# An antibody Fv against an Acinetobacter DUF2004 protein

The surface this antibody covers on the Acinetobacter DUF2004 domain-containing protein is built largely from loops, bordered by helices and short stretches of strand. It mixes acidic side chains with aliphatic and aromatic ones. All structures and effects described here are model predictions, and none has been checked by experiment.

Target sequence: MAISMHTRAAEKESQARNALFDAISFRNSFTQVVMQFIQHHLDTIPDAYWTAHFGSPKPSTEQIIDKLELDDHYALNADDLTDDEILFHENHLDFVLPADVSIYALCVSFENGKMYSISIAN

Starting design: VH: EVQLVQSGAEVKKPGESLKISCKGSGYSFRRSSIGWVRQMPGKGLEWMGIIYPYDGYARYSPSFQGQVTISADKSITTAYLQWSSLKASDTAMYYCARRGRSRGLGLDHWGQGTLVTVSS VL: DIVMTQTPLSSPVTLGQPASISCRSSQSLLDIIGNNRLYWLQQRPGQPPRLLIYEASNRASGVPDRFSGSGAGTDFTLKISRVEAEDVGVYYCMQNFLYHLTFGGGTKVEIK

Structure prediction before any mutation:
């Protein structure tokens, strides 16, 4: 019912965040893409941003992953979306840096309720 | 419908302060960054800077750092561009532009412009 | 900052004939996911800029199919297959690859 749908969404978000942490904590098949995202932004965004939002000009990979925000802007505009588009967004969770400083997201993808992929998207 | 409506034209003297506005409507204002672009008479477009209204974080092109202040009031869905002391060289058209809802779109909506004339 | 260089500065064109505008960037705009962060804007006389092309080759909503974008890396082209009177204006390329956006110098398209 409605409670089970909210619980499944919360479980997907929790599973996705754990997968992102696992990728930086243990070497697995997603480590390269997650580290590529992190390193790109450390290389291209000025120290002033990192200090303002992370308290350090050189935050750790764990600090960066911990502060990623789930982008749910599509939920605010669901009336404009088809059923297929809504289903797509429910199964592709976009994690973004604070303050809208990047056009990129780490996208965690689900199929049949199971996480199967992490990619960089925009 | 997404709209960015800017404040009217201004005629000012050197040394005066000025604050021009850009009111957004038809979208989630606080979740979409607003940038400012200068166009001097007969010249091209120049990036000035951008603000994320949700947390008020503003960042400036190096050429404009310290020259202007970019701010926002999300309660009235309005972004601002402000000078503490205008110069004749500030005479230009000023545009606001929204970063698109899809991140790949770039600057997908633009205000109508505010002409600022600074002369003795 | 990424420098964007447009050629030509002015492109007088006979109605119904094609126009081609070049944009070069001082560094590659190909991003970490394989997209080119190059954008084309149109500014008609007395009007604000509007988005024409995003990510090098995709037309924005409401843009006629006579406009096409191509290129990759550092070299990009905007083409108008058959110029119409309403296409008069200045065209700008823009990069959204780095933290600070930059614009090309503009190309004026006019009817001769």

Binder residues are marked HC (heavy chain) or LC (light chain), and unmarked residues belong to the target. Numbering runs sequentially along each chain rather than following an antibody scheme. Each mutant is made from the incumbent, the best design so far.

## 1. HC Y54→K / HC R101→K / LC E55→D

HC Y54 has no stable partner, while HC R101 grazes target H73 and LC E55 grazes N122. The mutant is expected to be a stronger binder than the start and becomes the incumbent.

The new side chains make only marginal contacts, but HC R31 gains a salt bridge with D72. The benefit may be indirect, and no single mutation can claim it.

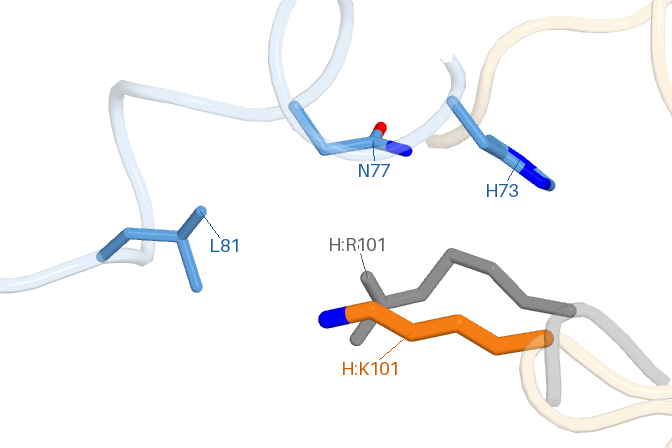
HC R101→K, with the old side chain gray, the new one orange, and target H73, N77 and L81 blue. Only one of the repeated predictions is pictured each time, with dashes for its possible hydrogen bonds; the text follows the consensus of the predictions, so the two can differ.

## 2. HC D55→E

HC D55, in CDR-H2, rests against target A99. With glutamate here, the Fv is expected to be a much weaker binder, so the incumbent stays.

No reliable binding pose emerges. The charge is unchanged, which suggests that the extra methylene fits poorly or disturbs the loop.

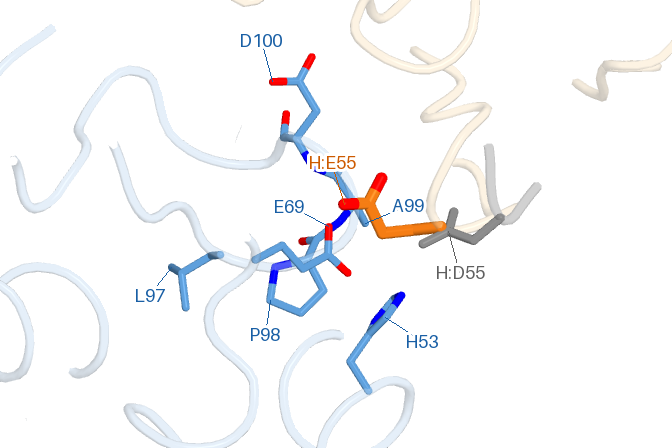
HC D55→E laid onto the earlier pose, near target P98, A99 and D100.

## 3. HC R99→K / LC D55→E / LC N96→Q

HC R99, in CDR-H3, forms a salt bridge with target D100. LC D55 just reaches N122, and LC N96 brushes I103. The result is expected to be a stronger binder, and all three mutations carry forward.

HC K99 keeps the salt bridge and adds a hydrogen bond to the D100 backbone. The restored LC E55 hydrogen-bonds to N122, while LC Q96 remains marginal. Either new bond could contribute.

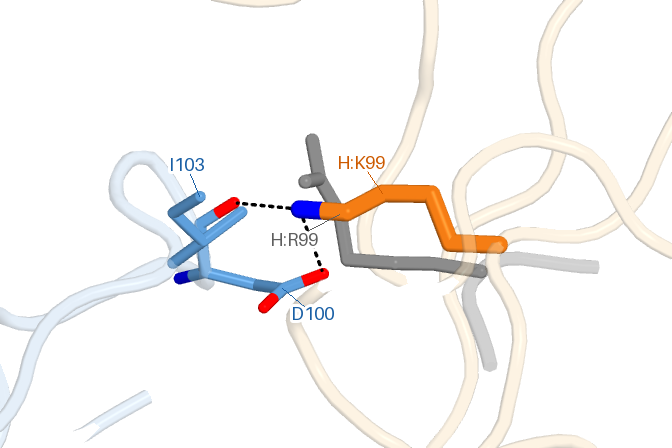
HC R99→K beside target D100 and I103.

## 4. LC D31→E / LC R37→Q / LC Y99→R

LC D31 hydrogen-bonds to target Y104, LC R37 lies against I103, and LC Y99 covers I45, P46 and V101. A far weaker binder is expected, and the mutations are dropped.

The model cannot place this Fv with confidence. Putting a charge on a nonpolar patch is a plausible cause, though the other two changes may also hurt.

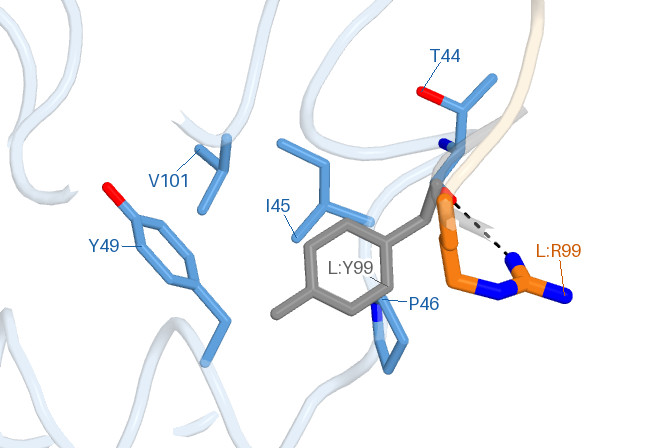
LC Y99→R with target I45, P46, Y49 and V101.

## 5. HC Y57→R

The ring of HC Y57, in CDR-H2, sits among target Y49, H53, A99 and V101. This mutant is expected to be a much weaker binder than the incumbent.

Its pose is uncertain. A flexible, charged arginine probably cannot replace the broad ring against these aromatic and aliphatic neighbours.

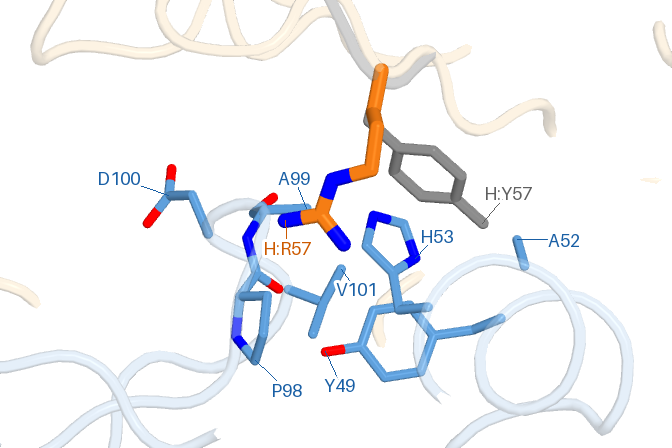
HC Y57→R laid onto the earlier pose, among target Y49, H53, A99 and V101.

## 6. HC Y52→S / HC R59→N / LC E55→R

HC Y52 leans on target A99 and D100, and HC R59 hydrogen-bonds to the D100 backbone and contacts V101. LC E55 hydrogen-bonds to N122. The incumbent holds, as the mutant is expected to be a far weaker binder.

No convincing complex is predicted. The shorter CDR-H2 side chains may fail to reach the target loop, and the LC charge reversal may add to the cost.

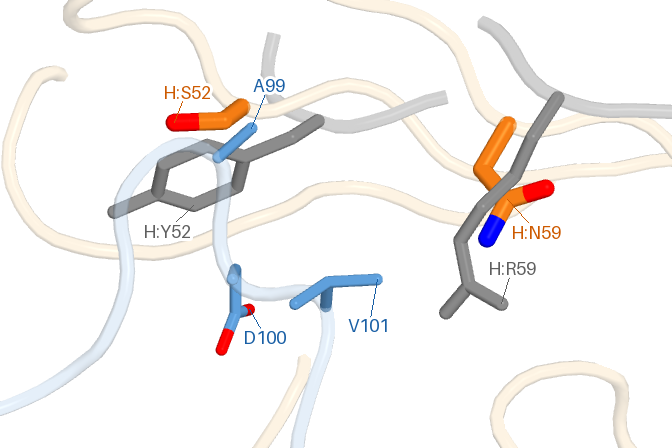
HC Y52→S / HC R59→N beside target A99, D100 and V101.

## 7. HC R103→L / LC L98→E / LC Y99→L

In the incumbent, HC R103 of CDR-H3 forms salt bridges with target D71 and D94 and hydrogen bonds with H73 and the I103 backbone. LC L98 skims T44, and LC Y99 covers I45, P46 and V101. This combination is expected to be a much weaker binder and is set aside.

There is no trustworthy pose to inspect. Leucine cannot supply the arginine's polar bonds, but the CDR-L3 mutations could matter too.

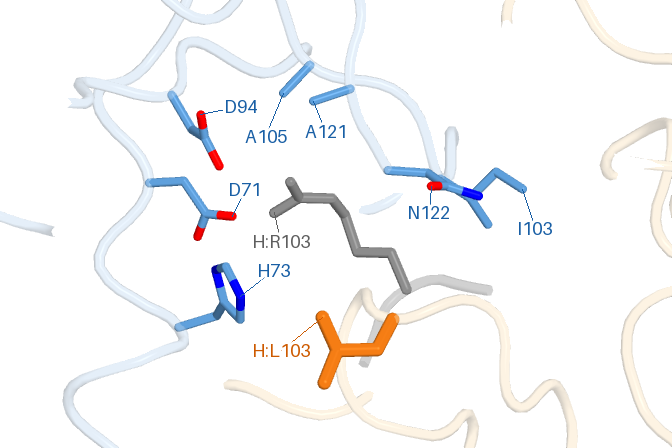
HC R103→L laid onto the earlier pose, near target D71, H73, D94 and I103.

## 8. HC K99→Q

HC K99 engages both the carboxylate and the backbone of target D100. The glutamine version is expected to be a weaker binder, so lysine stays.

HC Q99 finds no lasting partner. HC S28 also loses its contact with L76, and HC R103 its bond to the I103 backbone. A positive charge here appears to help seat the surrounding loops.

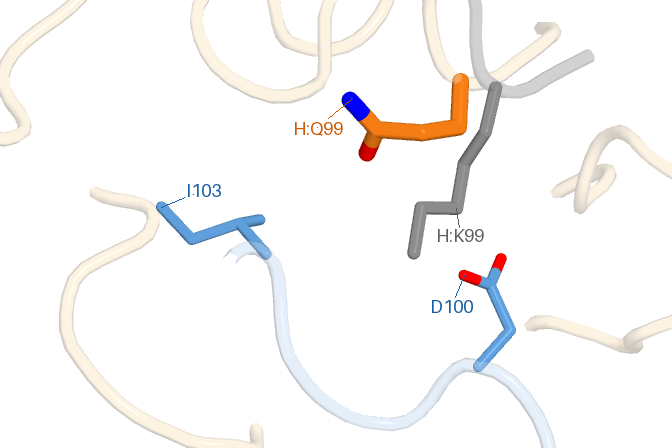
HC K99→Q beside target D100 and I103.

## 9. HC R103→L

The arginine that bridges target D71 and D94 now changes alone. A far weaker binder is expected, leaving the incumbent in place.

Leucine nestles against I103, Y104 and N122, but the salt bridges and hydrogen bonds are gone. Nonpolar contact seems a poor substitute for them, and this loss could be enough to explain mutant 7.

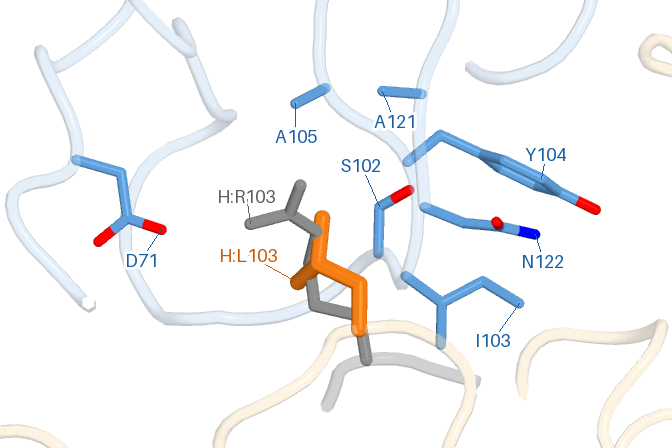
HC R103→L with target D71, I103, Y104 and N122.

## 10. LC I32→E / LC I33→H / LC Y99→R

Both CDR-L1 isoleucines lie on target Y104 and I120, with LC I32 also reaching H40 and LC I33 reaching N122. LC Y99 covers the patch around P46. The mutant is expected to be a much weaker binder and is discarded.

The Fv adopts a different pose, in which LC E32 and LC H33 lack stable contacts and LC R99 meets D80. Making three packing residues more polar probably undermines the original arrangement.

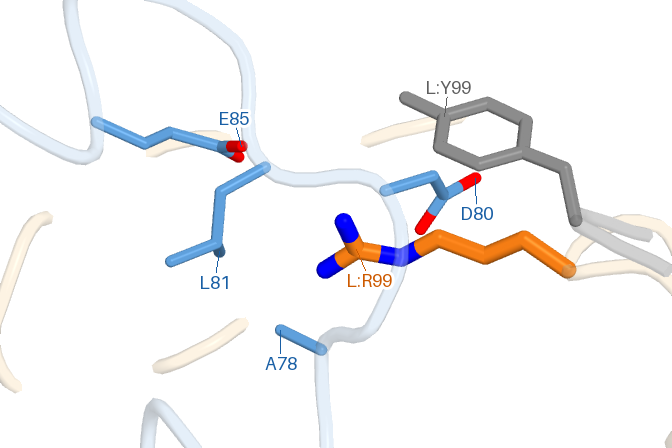
LC Y99→R, with the old binder laid onto the new pose, near target A78, D80, L81 and E85.

## 11. HC R103→L / LC N35→K / LC Y99→F

HC R103 pairs with target D71 and D94, LC N35 brushes N122, and LC Y99 rests on I45, P46 and V101. The outcome is expected to be a weaker binder, and the incumbent remains.

LC F99 keeps the tyrosine's partners, suggesting that the ring suffices for this packing. HC L103 only grazes N122, LC K35 has no steady partner, and HC K99 loses its salt bridge. The contacts do not explain why the loss is smaller than in mutant 9.

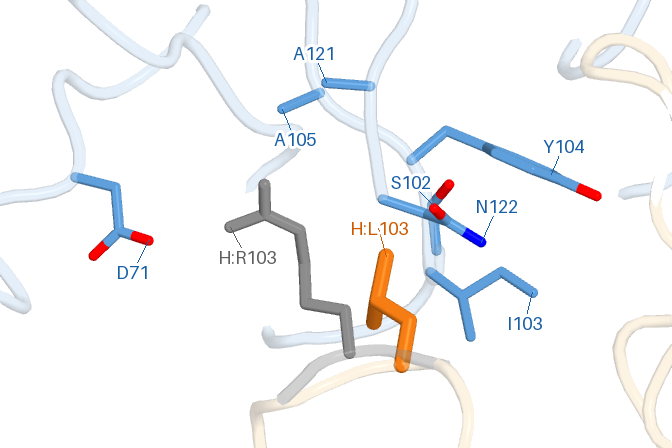
HC R103→L near target D71, I103 and N122.

## 12. HC D55→G / HC K101→R / HC G104→F

HC D55 contacts target A99. In CDR-H3, HC K101 lightly touches H73 and N77, and HC G104 skims N122. Expected to be a far weaker binder, this mutant is not kept.

Its placement is unresolved. Adding one glycine and replacing another with a bulky ring could reshape both loops, but the effects cannot be separated.

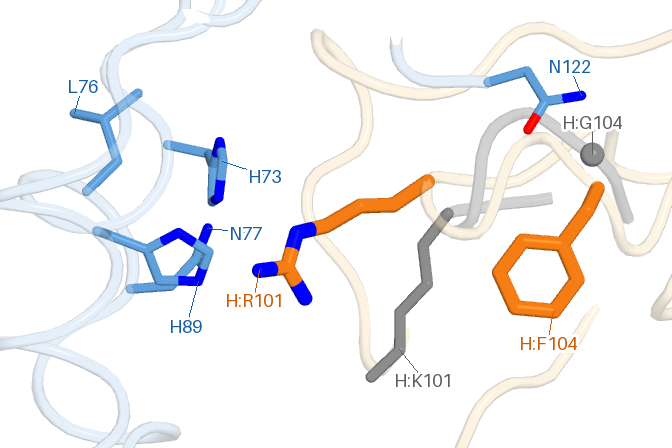
HC K101→R / HC G104→F with target H73, N77 and N122.

## 13. HC S28→T / LC N35→I / LC L98→V

HC S28 sits against target L76, while LC N35 and LC L98 scarcely reach N122 and T44, respectively. The mutant is expected to be a comparable binder, so the incumbent is retained.

HC T28 still meets L76, LC I35 still grazes N122, and LC V98 has no steady contact. LC R37 gains packing and a hydrogen bond with N122. These sites seem tolerant, although opposing effects could cancel.

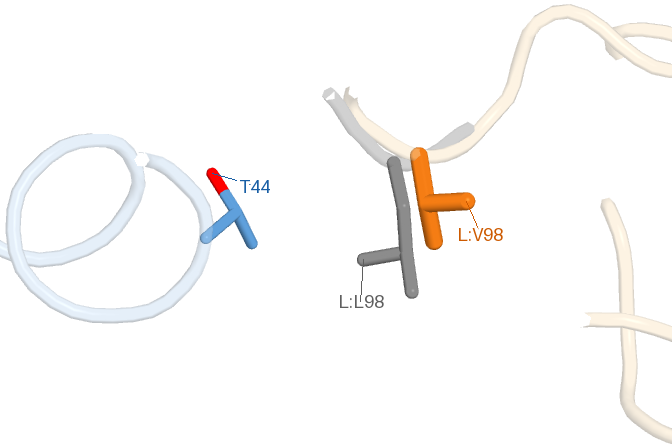
LC L98→V beside target T44.

## 14. HC Y57→Q / HC R59→M / HC K101→H

HC Y57 lies among target Y49, H53, A99 and V101, HC R59 bonds to the D100 backbone, and HC K101 brushes H73 and N77. A much weaker binder is expected, and nothing carries forward.

HC Q57 retains only H53, and HC H101 has no stable partner. HC M59 contacts P46, Y49 and V101 without the hydrogen bond, while LC Y99 loses I45 and V101. As in mutant 5, losing the ring probably contributes.

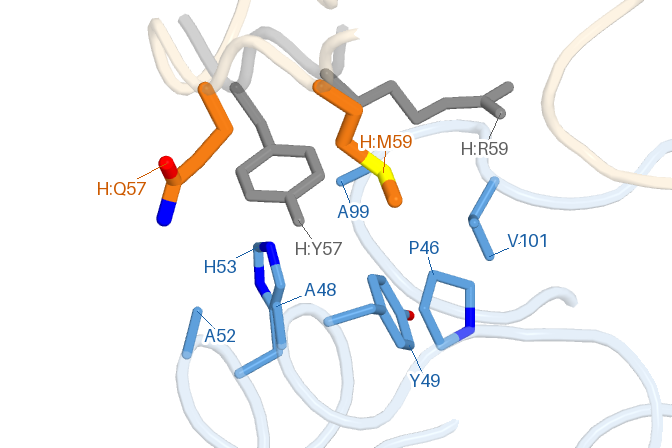
HC Y57→Q / HC R59→M among target P46, Y49, H53 and V101.

## 15. HC S28→I

HC S28, in CDR-H1, touches target L76. With isoleucine, the Fv is expected to be a stronger binder and becomes the incumbent.

HC I28 makes a backbone-to-backbone hydrogen bond with L76. HC Y27 now lies against L76, HC R31 trades that leucine for a bond to the A75 backbone, and HC K99 adds packing against D100. Because its own bond uses the main chain, isoleucine may act by favoring a better-fitting loop shape.

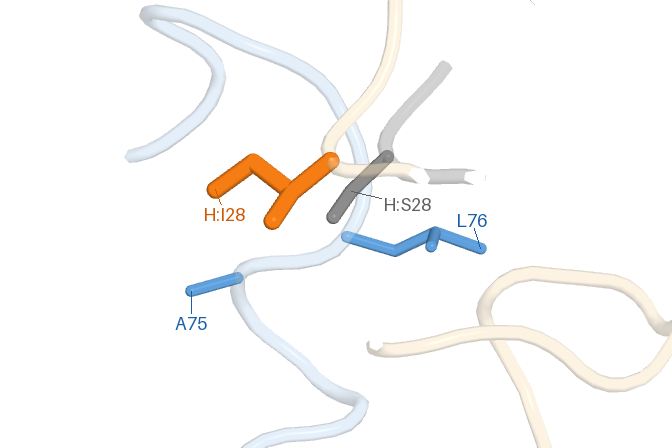
HC S28→I beside target A75 and L76.

## 16. HC D55→E

HC D55 still rests on target A99 in the new incumbent. Once again, the glutamate mutant is expected to be a far weaker binder and is rejected.

As in mutant 2, no dependable pose results. The modest A99 contact does not explain so large a loss, which may reflect a role for aspartate in shaping CDR-H2.

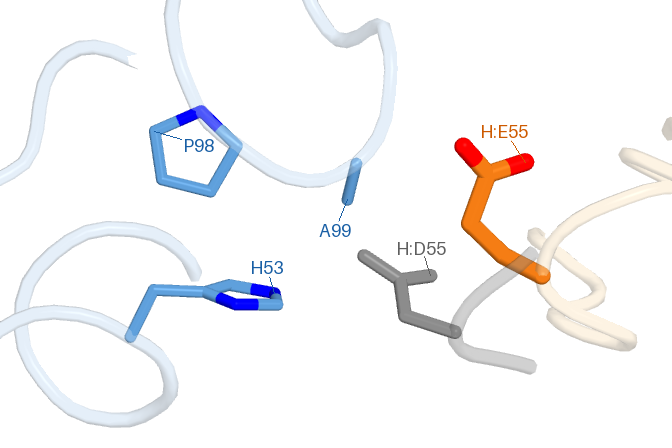
HC D55→E near target H53, P98 and A99.

## What this target wants from a binder

The best design is mutant 15, which differs from the start by HC S28→I / HC Y54→K / HC R99→K / HC R101→K / LC N96→Q. It is expected to be a much stronger binder than the start, and its interface is modelled with moderate confidence.

Final design: VH: EVQLVQSGAEVKKPGESLKISCKGSGYIFRRSSIGWVRQMPGKGLEWMGIIYPKDGYARYSPSFQGQVTISADKSITTAYLQWSSLKASDTAMYYCARKGKSRGLGLDHWGQGTLVTVSS VL: DIVMTQTPLSSPVTLGQPASISCRSSQSLLDIIGNNRLYWLQQRPGQPPRLLIYEASNRASGVPDRFSGSGAGTDFTLKISRVEAEDVGVYYCMQQFLYHLTFGGGTKVEIK

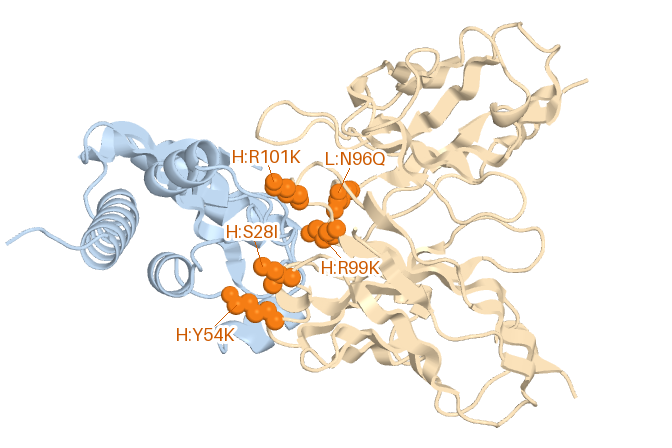
The final complex, with the target pale blue, the binder pale orange, and side chains that differ from the start as orange spheres.

The predictions favor positive charges facing the target's aspartates: lysine at HC 99 for D100, and arginine at HC 103 for D71 and D94. They also favor a ring at HC 57, the short aspartate at HC 55, and isoleucine at HC 28 beside L76.

Combined mutations give less direct support for keeping HC Y52 and HC R59 on the D100 loop, an aromatic at LC 99 over I45, P46 and V101, and nonpolar side chains at LC 32 and LC 33 against Y104 and I120. The changes to avoid, by these predictions, are neutralizing HC 99 or HC 103, lengthening HC 55, and putting charges where rings or aliphatic groups cover nonpolar surface.